An arginine juts from a helix of our target, a DUF6309 family protein from Nocardiopsaceae, and the starting antibody Fv meets it with a salt bridge and backbone hydrogen bonds. Around it lie a tyrosine, a glycine-rich acidic loop and a small hydrophobic patch. Every structure and outcome here comes from computer modelling, with nothing measured.

The target: MKTIATVTPDDVLRRFRATHPVSDEVSRRTNEYAEGILDLASRQLGGTWHRVALDREDVLATVLPWHTGEGGELVLVDPEGTTVADAVDTLSSWEGRYIESNPVCWGKLAWHAAADPSPVFLSSSAVDHPYYERLERTDALTHLDGLHRMLAWALWGRLPDGPRLEAYVAGPL

The starting design: VH: QVQLQESGPGLVKPSETLSLTCTVSGYSPFMETLDNWIRQPFGKGLEWMGYIDLNGKTSFNPSLKNRVTISRDTSKNQFSLKLSSVTAADTAVYYCARTGEDGYILYWGQGTTVTVSS VL: DIQMTQSPSSLSASVGDRVTITCRASQDISNYLNWYQQKPGKAPKLLIYYSSFRYSGVPSRFSGSGSGTDYTFTISSLQPEDIATYFCQQSYSDPITFGGGTKLEIK

Folding the sequences together gives this model.
Amino acid sequence: MKTIATVTPDDVLRRFRATHPVSDEVSRRTNEYAEGILDLASRQLGGTWHRVALDREDVLATVLPWHTGEGGELVLVDPEGTTVADAVDTLSSWEGRYIESNPVCWGKLAWHAAADPSPVFLSSSAVDHPYYERLERTDALTHLDGLHRMLAWALWGRLPDGPRLEAYVAGPL
Amino acid sequence: QVQLQESGPGLVKPSETLSLTCTVSGYSPFMETLDNWIRQPFGKGLEWMGYIDLNGKTSFNPSLKNRVTISRDTSKNQFSLKLSSVTAADTAVYYCARTGEDGYILYWGQGTTVTVSS
Amino acid sequence: DIQMTQSPSSLSASVGDRVTITCRASQDISNYLNWYQQKPGKAPKLLIYYSSFRYSGVPSRFSGSGSGTDYTFTISSLQPEDIATYFCQQSYSDPITFGGGTKLEIK
């Protein structure tokens, strides 16, 4: 991971909005929710953000919060959390079953398999929020926004060897 | 094993404020979870009253906006409904409910009947 | 606001019959349409999400289809335990709205 600059919460929010266009009511609602998580991270971790460049190893080691599939059957991430690497292994083990019961999530993954990369938003430690309250790893890069992007990039071989993926990290590095 | 339980008075006088609390137990494994209040007048359809998300942001049915408040107490794993200035038309079964992924409503409380009567 | 027009409002059928219920949205809701079963005195229970996907544990006789504004719920072979009121619900846009319900009875 290469640190490029220290940035403000307003800089982060502007970049988030620039890369998350509102095209319908669903995207508006999803974006507003993500902005709430970013604001919470700003307030809890001292208001300092870093613009960074991530490589493959940085993304694969990022901690994801708990996440279950749309049909309630396929647990991608337990409440204790897991890494992007482990979540990719879990997705791969399900093969076509994930597609069958997770049309919306699969649509997001398939979109990001080909779309231009956009920045992901992380914290340097766990934020105090229900998504993170049971995480076992609390001192690692932790997802705030970009779960489907990171999974798609890993699944479709788009993670770079060198630090080239734009990201924003709340809190001290 | 998420469970939701409504609590509060079953009888409210006209012009007073209806107040209900939902206690959530167990883990909800879904991102973008919305906690809703939904009511059903006897023998009639379902009316969404509003939700609060896990960030504390609220959305309300426009027909009820001036009378509805929804709040969260994260320390008690609870969210609450206040409906002001009630009339007999507010007599209904009140459900608290939590979404799964993408807005379908997966976890419902048992419902609590609130009667507005003098 | 997105209005959900559900029909019929009531339906009487025999065990083994194919039952069809429709919902029409006042605008395109992009498959964000869910179906619920409500038995008397009970809370609704999710059956179908995102137009056509059965939630875990829902019997295969229940199915959904449609897109855009027109959505259909089908019970392929009616069983005695399917006596209930059925509701559609859009999750595309606030305010969240439900169809008026279809009361299903056995002849």
């Amino acid at each position: 991971m290469k640190t490029i600059a220290t940035v403000t919460p307003d800089d982060v929010l502007r970049r988030f909005r620039a890369t998350h266009p509102v095209s319908d009511e669903v995207s508006r609602r999803t974006n507003e929710y993500a902005e709430g998580i970013l604001d919470l991270a700003s307030r809890q971790l001292g208001g300092t953000w870093h613009r960074v460049a991530l490589d493959r190893e940085d993304v694969l080691a990022t901690v994801l919060p708990w996440h279950t599939g749309e049909g309630g059957e396929l647990v991608l991430v337990d409440p204790e959390g897991t890494t992007v690497a482990d979540a990719v292994d879990t997705l791969s083990s399900w093969e076509g079953r994930y597609i069958e019961s997770n049309p919306v999530c699969w649509g997001k993954l398939a979109w990001h398999a080909a779309a231009d990369p956009s920045p992901v938003f992380l914290s340097s430690s766990a934020v105090d929020h229900p998504y993170y309250e049971r995480l076992e790893r609390t001192d690692a890069l932790t997802h705030l926004d970009g779960l489907h992007r990171m999974l798609a990039w890993a699944l479709w071989g788009r993670l770079p060897d060198g630090p080239r993926l734009e990201a924003y990290v709340a809190g001290p590095l | 094993q998420v469970q939701l339980q409504e609590s509060g008075p079953g009888l409210v006088k006209p012009s007073e404020t209806l107040s209900l609390t939902c206690t959530v137990s167990g883990y909800s494994p879904f991102m973008e979870t919305l906690d809703n209040w939904i009511r059903q007048p006897f023998g009639k359809g379902l009316e969404w009253m509003g939700y609060i998300d896990l960030n504390g942001k609220t959305s309300f049915n426009p027909s009820l906006k001036n009378r509805v408040t929804i709040s969260r107490d994260t320390s008690k794993n609870q969210f609450s409904l206040k409906l002001s200035s009630v009339t007999a038309a507010d007599t209904a079964v009140y459900y608290c409910a939590r979404t799964g992924e993408d807005g379908y409503i997966l976890y419902w409380g048992q419902g609590t009947t609130v009667t507005v009567s003098s | 606001d997105i209005q959900m027009t559900q029909s019929p409002s009531s339906l009487s059928a025999s065990v083994g019959d194919r039952v069809t219920i429709t919902c029409r949205a006042s605008q395109d809701i992009s498959n964000y349409l869910n179906w619920y079963q409500q038995k008397p005195g009970k809370a609704p229970k999710l059956l179908i999400y995102y137009s056509s996907f059965r939630y875990s544990g829902v019997p295969s006789r229940f199915s959904g289809s449609g897109s855009g504004t027109d959505y259909t719920f089908t019970i392929s072979s009616l069983q005695p335990e399917d006596i209930a009121t059925y509701f559609c619900q859009q999750s595309y846009s606030d305010p969240i709205t439900f169809g008026g319900g279809t009361k299903l009875e056995i002849k």

Numbering runs sequentially along each chain, without an antibody numbering scheme. That arginine is target R29, and its partners are light S91, Y92 and D94. Each variant is compared with the baseline, the best design so far.

Q: Is predicted binding lower or higher after heavy E32→Y?

A: Neither; it is essentially the same. Like the glutamate, the tyrosine rests against target T30 and Y33 and hydrogen-bonds through its backbone to target Y131. It adds a hydrogen bond to target R29, but that brings no clear gain, and the baseline stays.

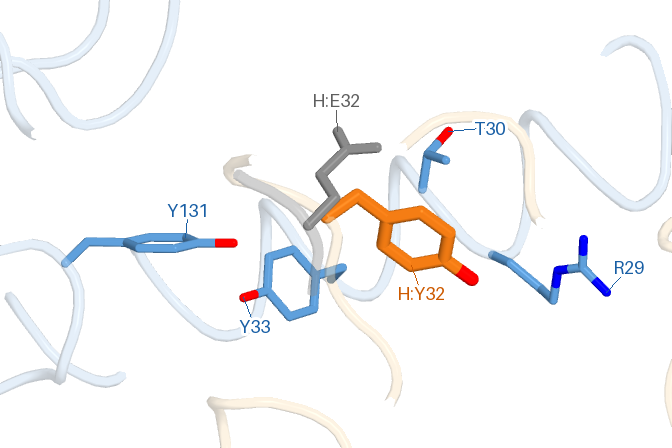
Heavy E32→Y near target R29, T30, Y33 and Y131, with the old side chain gray, the new one orange and target residues blue. Each close-up shows one of several predicted models, with close polar atoms joined by dashes; the text goes by what most predictions agree on, which may be fewer bonds.

Q: Would heavy F30→H, N55→F and Y104→Q hurt how this binder sticks to the target?

A: Yes, they are predicted to hurt. Heavy N55 hydrogen-bonds to target H129 and the backbone of target Y33. Phenylalanine can do neither, though it lies against target G36, I37, L40 and H129. Heavy H30 gives up packing on target T68, and heavy Q104 loses the hydrogen bond to the target E70 backbone. Any of these losses could matter, and none of the edits is kept.

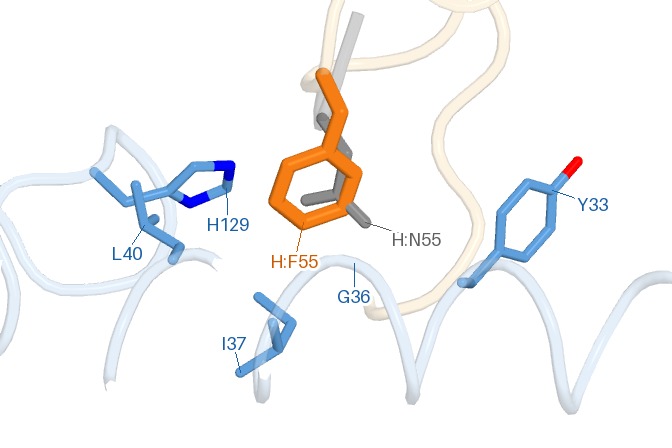
Heavy N55→F among target Y33, G36, I37, L40 and H129.

Q: How does a variant with heavy F30→W, Y51→M and Y104→N plus light Y32→I stack up against the baseline?

A: Behind it, by prediction. Heavy W30 still covers target T68, light I32 still meets target V26, and heavy 51 only grazes target R29 either way. But the short heavy N104 no longer reaches target E70, and heavy P29 loses its backbone hydrogen bond to target T68. A looser hold on that loop may explain the drop.

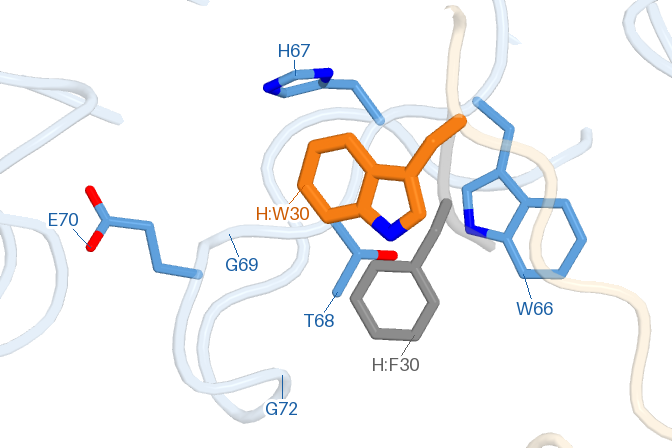
Heavy F30→W beside the target loop containing W66, H67, T68 and E70.

Q: Is computed binding lower or higher after heavy M31→L and K57→E with light Y49→F and Y50→F?

A: Lower. Heavy K57→E breaks a salt bridge and puts an acid where the partner was another acid, target E32. Light F49, lacking the hydroxyl, loses hydrogen bonds to the backbone of target G71 and S101. Light F50 keeps target V104 but leaves P103, while heavy L31 trades packing on target H67 for a backbone hydrogen bond to target Y33. The lost polar contacts are plausible causes.

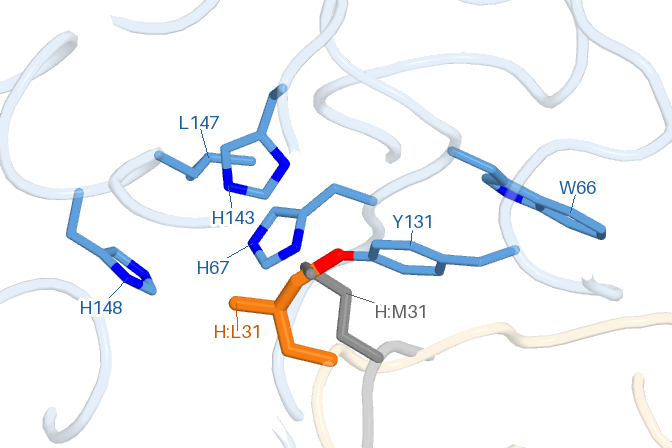
Heavy M31→L near target W66, H67 and Y131.

Q: Would light Y32→L, Y55→E and D94→A weaken binding?

A: Yes, the predicted loss is large, and the model cannot place the binder with confidence. In the baseline, light Y32 touches target V26, light Y55 lies over target G71 and G72, and light D94 pairs with target R29. Alanine cannot form that salt bridge, but without a reliable structure the blame cannot be assigned.

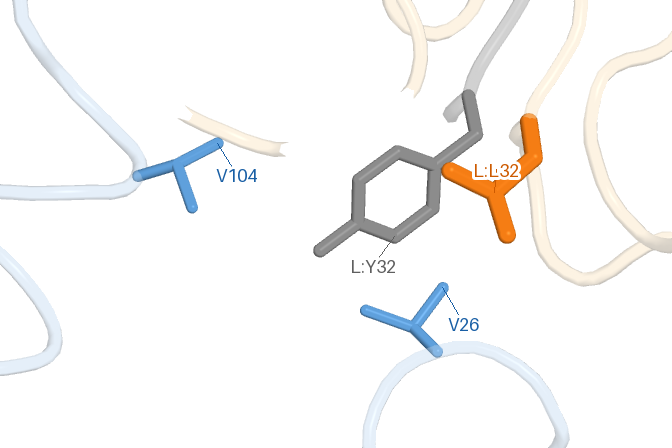
Light Y32→L with target V26 and V104.

Q: Where do heavy P29→L, F30→T and D53→P with light Y49→F land against the baseline?

A: Far behind it in the prediction, again with no trustworthy bound structure. The original residues touch target W66, T68, Y33 and the stretch around E70. Removing one proline and adding another could reshape two heavy loops, and light 49 loses its hydroxyl too, but these explanations remain guesses.

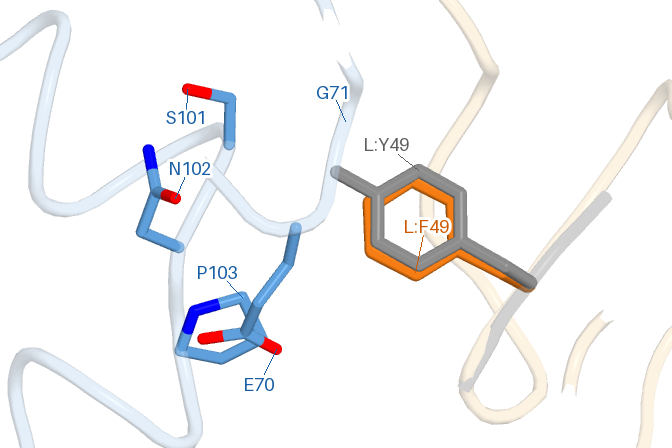
Light Y49→F near target E70, G71, S101 and P103.

Q: Is binding expected to be lower or higher after heavy F30→L and K57→E with light Y32→I and F53→W?

A: Much lower. Heavy L30 and light I32 keep their partners, target T68 and V26, while light W53 holds target P103 but loses E100. Heavy P29 comes off target T68, and the salt bridge to target E32 disappears. Both variants carrying heavy K57→E fall behind, which suggests the lysine is useful, although neither tests it alone.

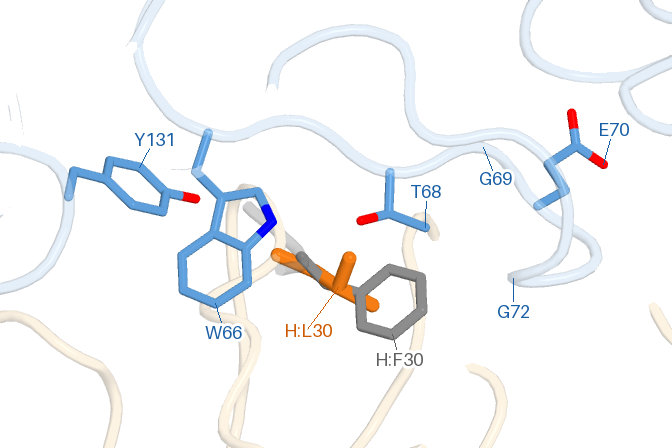
Heavy F30→L beside target W66, T68, E70 and Y131.

Q: Would heavy F30→N, M31→S and G103→F hurt the binder's grip?

A: No, they are predicted to help, and this variant becomes the baseline. Heavy N30 replaces packing on target T68 with a hydrogen bond to its backbone. Heavy S31 leaves target H67 but packs against target Y33 and bonds to it through the backbone. Heavy F103 reaches target R29, where glycine made no lasting contact; an aromatic ring suits arginine's long, flat-tipped side chain. Together these seem to outweigh contacts lost by heavy Y27 and P29.

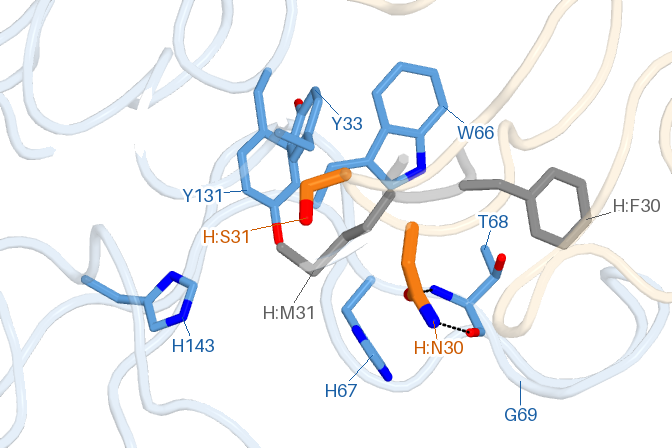
Heavy M31→S and F30→N near target Y33, H67, T68 and Y131.

Q: How does heavy E32→S stack up against this baseline?

A: It is predicted to come out ahead, and it is carried forward. By now the glutamate only brushes target T30 and Y33, and serine makes no stable contact at all. Nearby, heavy P29 gains packing on target W66 and Y131, while heavy S31 loses Y131. Tyrosine also removed the charge here without an earlier gain, so the benefit may come from a smaller side chain letting the loop settle.

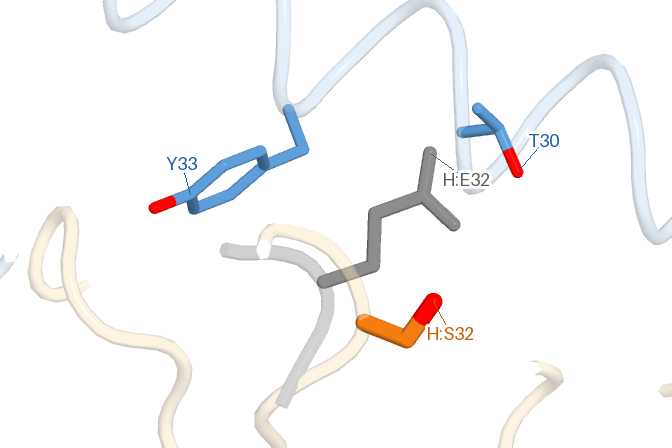
Heavy E32→S beside target T30 and Y33.

Q: Is modelled binding lower or higher after heavy E101→D, D102→L and Y104→E with light Y55→Q?

A: Higher, and all four edits join the baseline. Heavy L102 gives up the aspartate's salt bridge with target K108 to pack on target E70 and V104, plausibly a better match for that partly hydrophobic surface. Heavy D101 keeps target E70 but leaves C105, and heavy E104 loses the bond to the E70 backbone. Light Q55 preserves the hydrogen bond to the target G71 backbone. Elsewhere, heavy F103 gains target T30, while heavy N30 and light Y92 pick up bonds to the backbone of target T68 and E25, respectively. The credit belongs to the set.

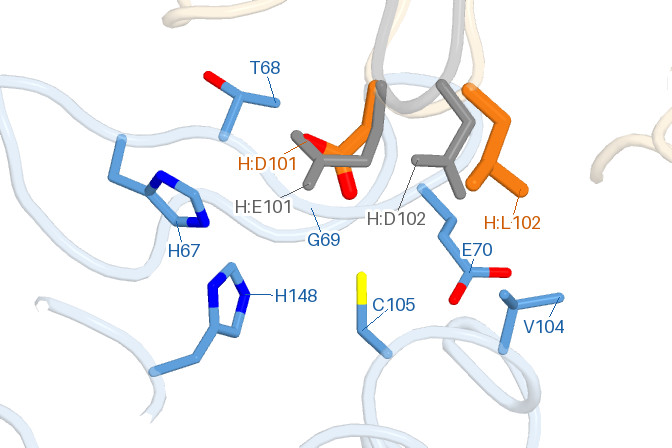
Heavy E101→D and D102→L near target E70, V104 and C105.

Q: Would heavy D53→G hurt binding?

A: Yes, it is predicted to, so the aspartate stays. Glycine has no side chain to lay against target Y33, and nearby heavy N55 loses its hydrogen bonds to target Y33 and H129. Heavy D53 therefore seems to support its loop as well as touch the target.

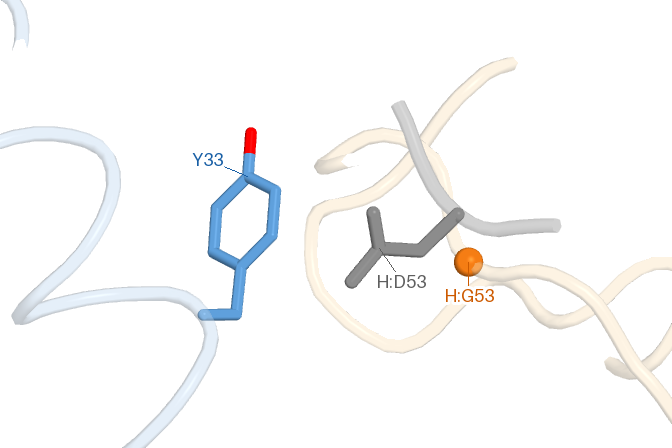
Heavy D53→G beside target Y33.

Q: How does heavy Y27→D compare with the baseline?

A: Roughly level in the prediction, and it is not adopted. Aspartate still touches target W66 but misses P79, and heavy N30 loses its bond to the target T68 backbone. Those contacts apparently contribute little here.

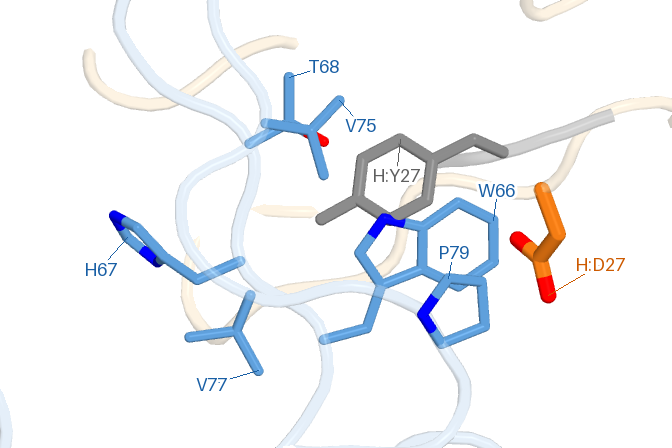
Heavy Y27→D near target W66, T68 and P79.

Q: Is predicted binding lower or higher after heavy L54→F?

A: About the same, so leucine remains. Packing shifts from target Y33 to P130, while the backbone hydrogen bond to target H129 survives. It looks like an even trade between hydrophobic contacts.

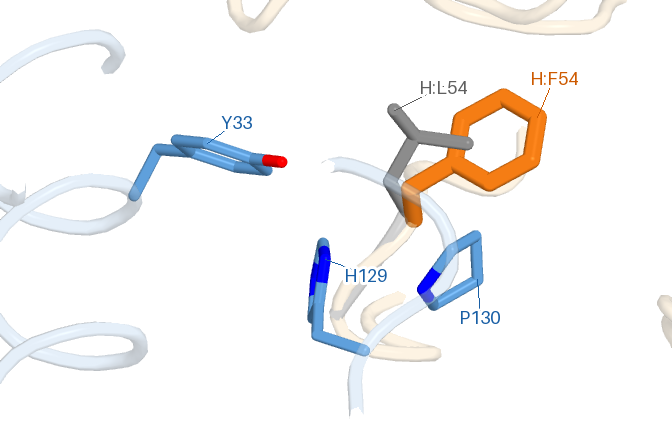
Heavy L54→F among target Y33, H129 and P130.

Q: Would light D94→N loosen the binder's hold?

A: No, the model expects no real effect, and the baseline stands. The salt bridge with target R29 becomes a neutral hydrogen bond, and light Y92 loses its bond to the target E25 backbone. A polar partner for the arginine appears to be enough, even without a charge.

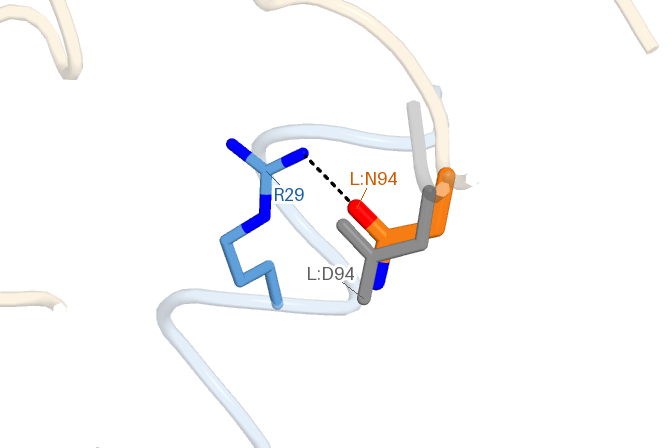
Light D94→N beside target R29.

Q: How do heavy N30→S and E104→Q with light F53→Y and S93→Y stack up?

A: They are predicted to be roughly level with the baseline, which is retained. Heavy S30 loses the hydrogen bond to the target T68 backbone, while heavy Q104 gains one to the target E70 backbone. Light Y53 still covers target P103 and V104, and light Y93 still meets target E25. Gains and losses may simply cancel.

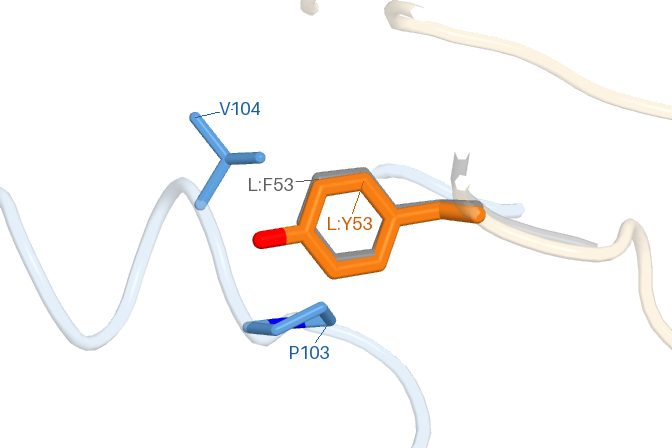
Light F53→Y with target P103 and V104.

Q: Is computed binding lower or higher after heavy S31→Y, L54→M and E104→L with light Q55→T?

A: Lower. The shorter light T55 loses target G71 and its backbone hydrogen bond. Heavy Y31 adds target H67, but heavy P29 and N30 come away from target W66 and T68, perhaps displaced by the ring. Heavy M54 shifts from target Y33 to P130, as phenylalanine did harmlessly, and heavy L104 remains marginal. That makes light 55 and heavy 31 the likelier suspects.

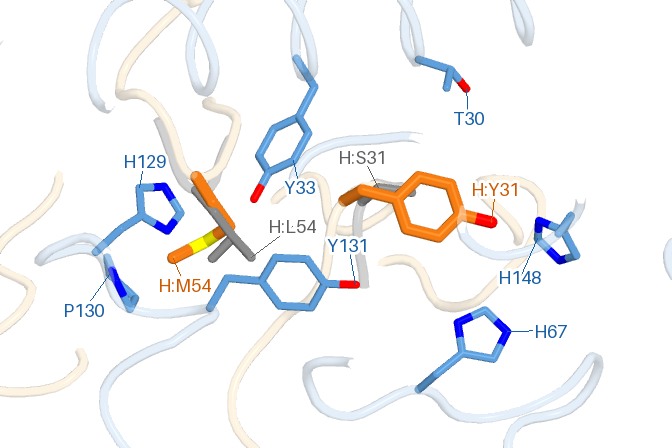
Heavy L54→M and S31→Y near target Y33, H67, H129 and P130.

The best design overall carries heavy F30→N, M31→S, E32→S, E101→D, D102→L, G103→F and Y104→E, plus light Y55→Q. It is predicted to bind far better than the start, with a confidently modelled interface.

Its sequence: VH: QVQLQESGPGLVKPSETLSLTCTVSGYSPNSSTLDNWIRQPFGKGLEWMGYIDLNGKTSFNPSLKNRVTISRDTSKNQFSLKLSSVTAADTAVYYCARTGDLFEILYWGQGTTVTVSS VL: DIQMTQSPSSLSASVGDRVTITCRASQDISNYLNWYQQKPGKAPKLLIYYSSFRQSGVPSRFSGSGSGTDYTFTISSLQPEDIATYFCQQSYSDPITFGGGTKLEIK

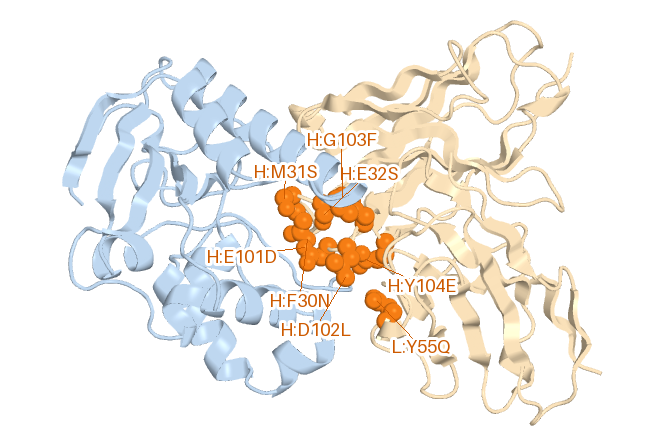
The final complex, with the target pale blue, the binder pale orange and side chains that differ from the start as orange spheres.

So what does this target want? Around target R29, the predictions favor an aromatic ring at heavy 103, backbone hydrogen bonds from light 91 and 92, and aspartate or asparagine at light 94. Around target Y33, they favor small residues at heavy 31 and 32, with heavy D53 supporting the hydrogen bonds of heavy N55, and heavy K57 facing target E32.

Along target E70 and G71, the favored design offers hydrogen-bonding side chains at light 49 and 55. Over target P103 and V104, it uses leucine at heavy 102 and aromatics at light 50 and 53. Heavy 27 and 54 look tolerant of the swaps tried.

The clearest thing to avoid is glycine at heavy 53, which is predicted to hurt on its own. An acid at heavy 57, phenylalanine at heavy 55 or light 49, and threonine at light 55 also look unfavorable, though each is seen only alongside other edits.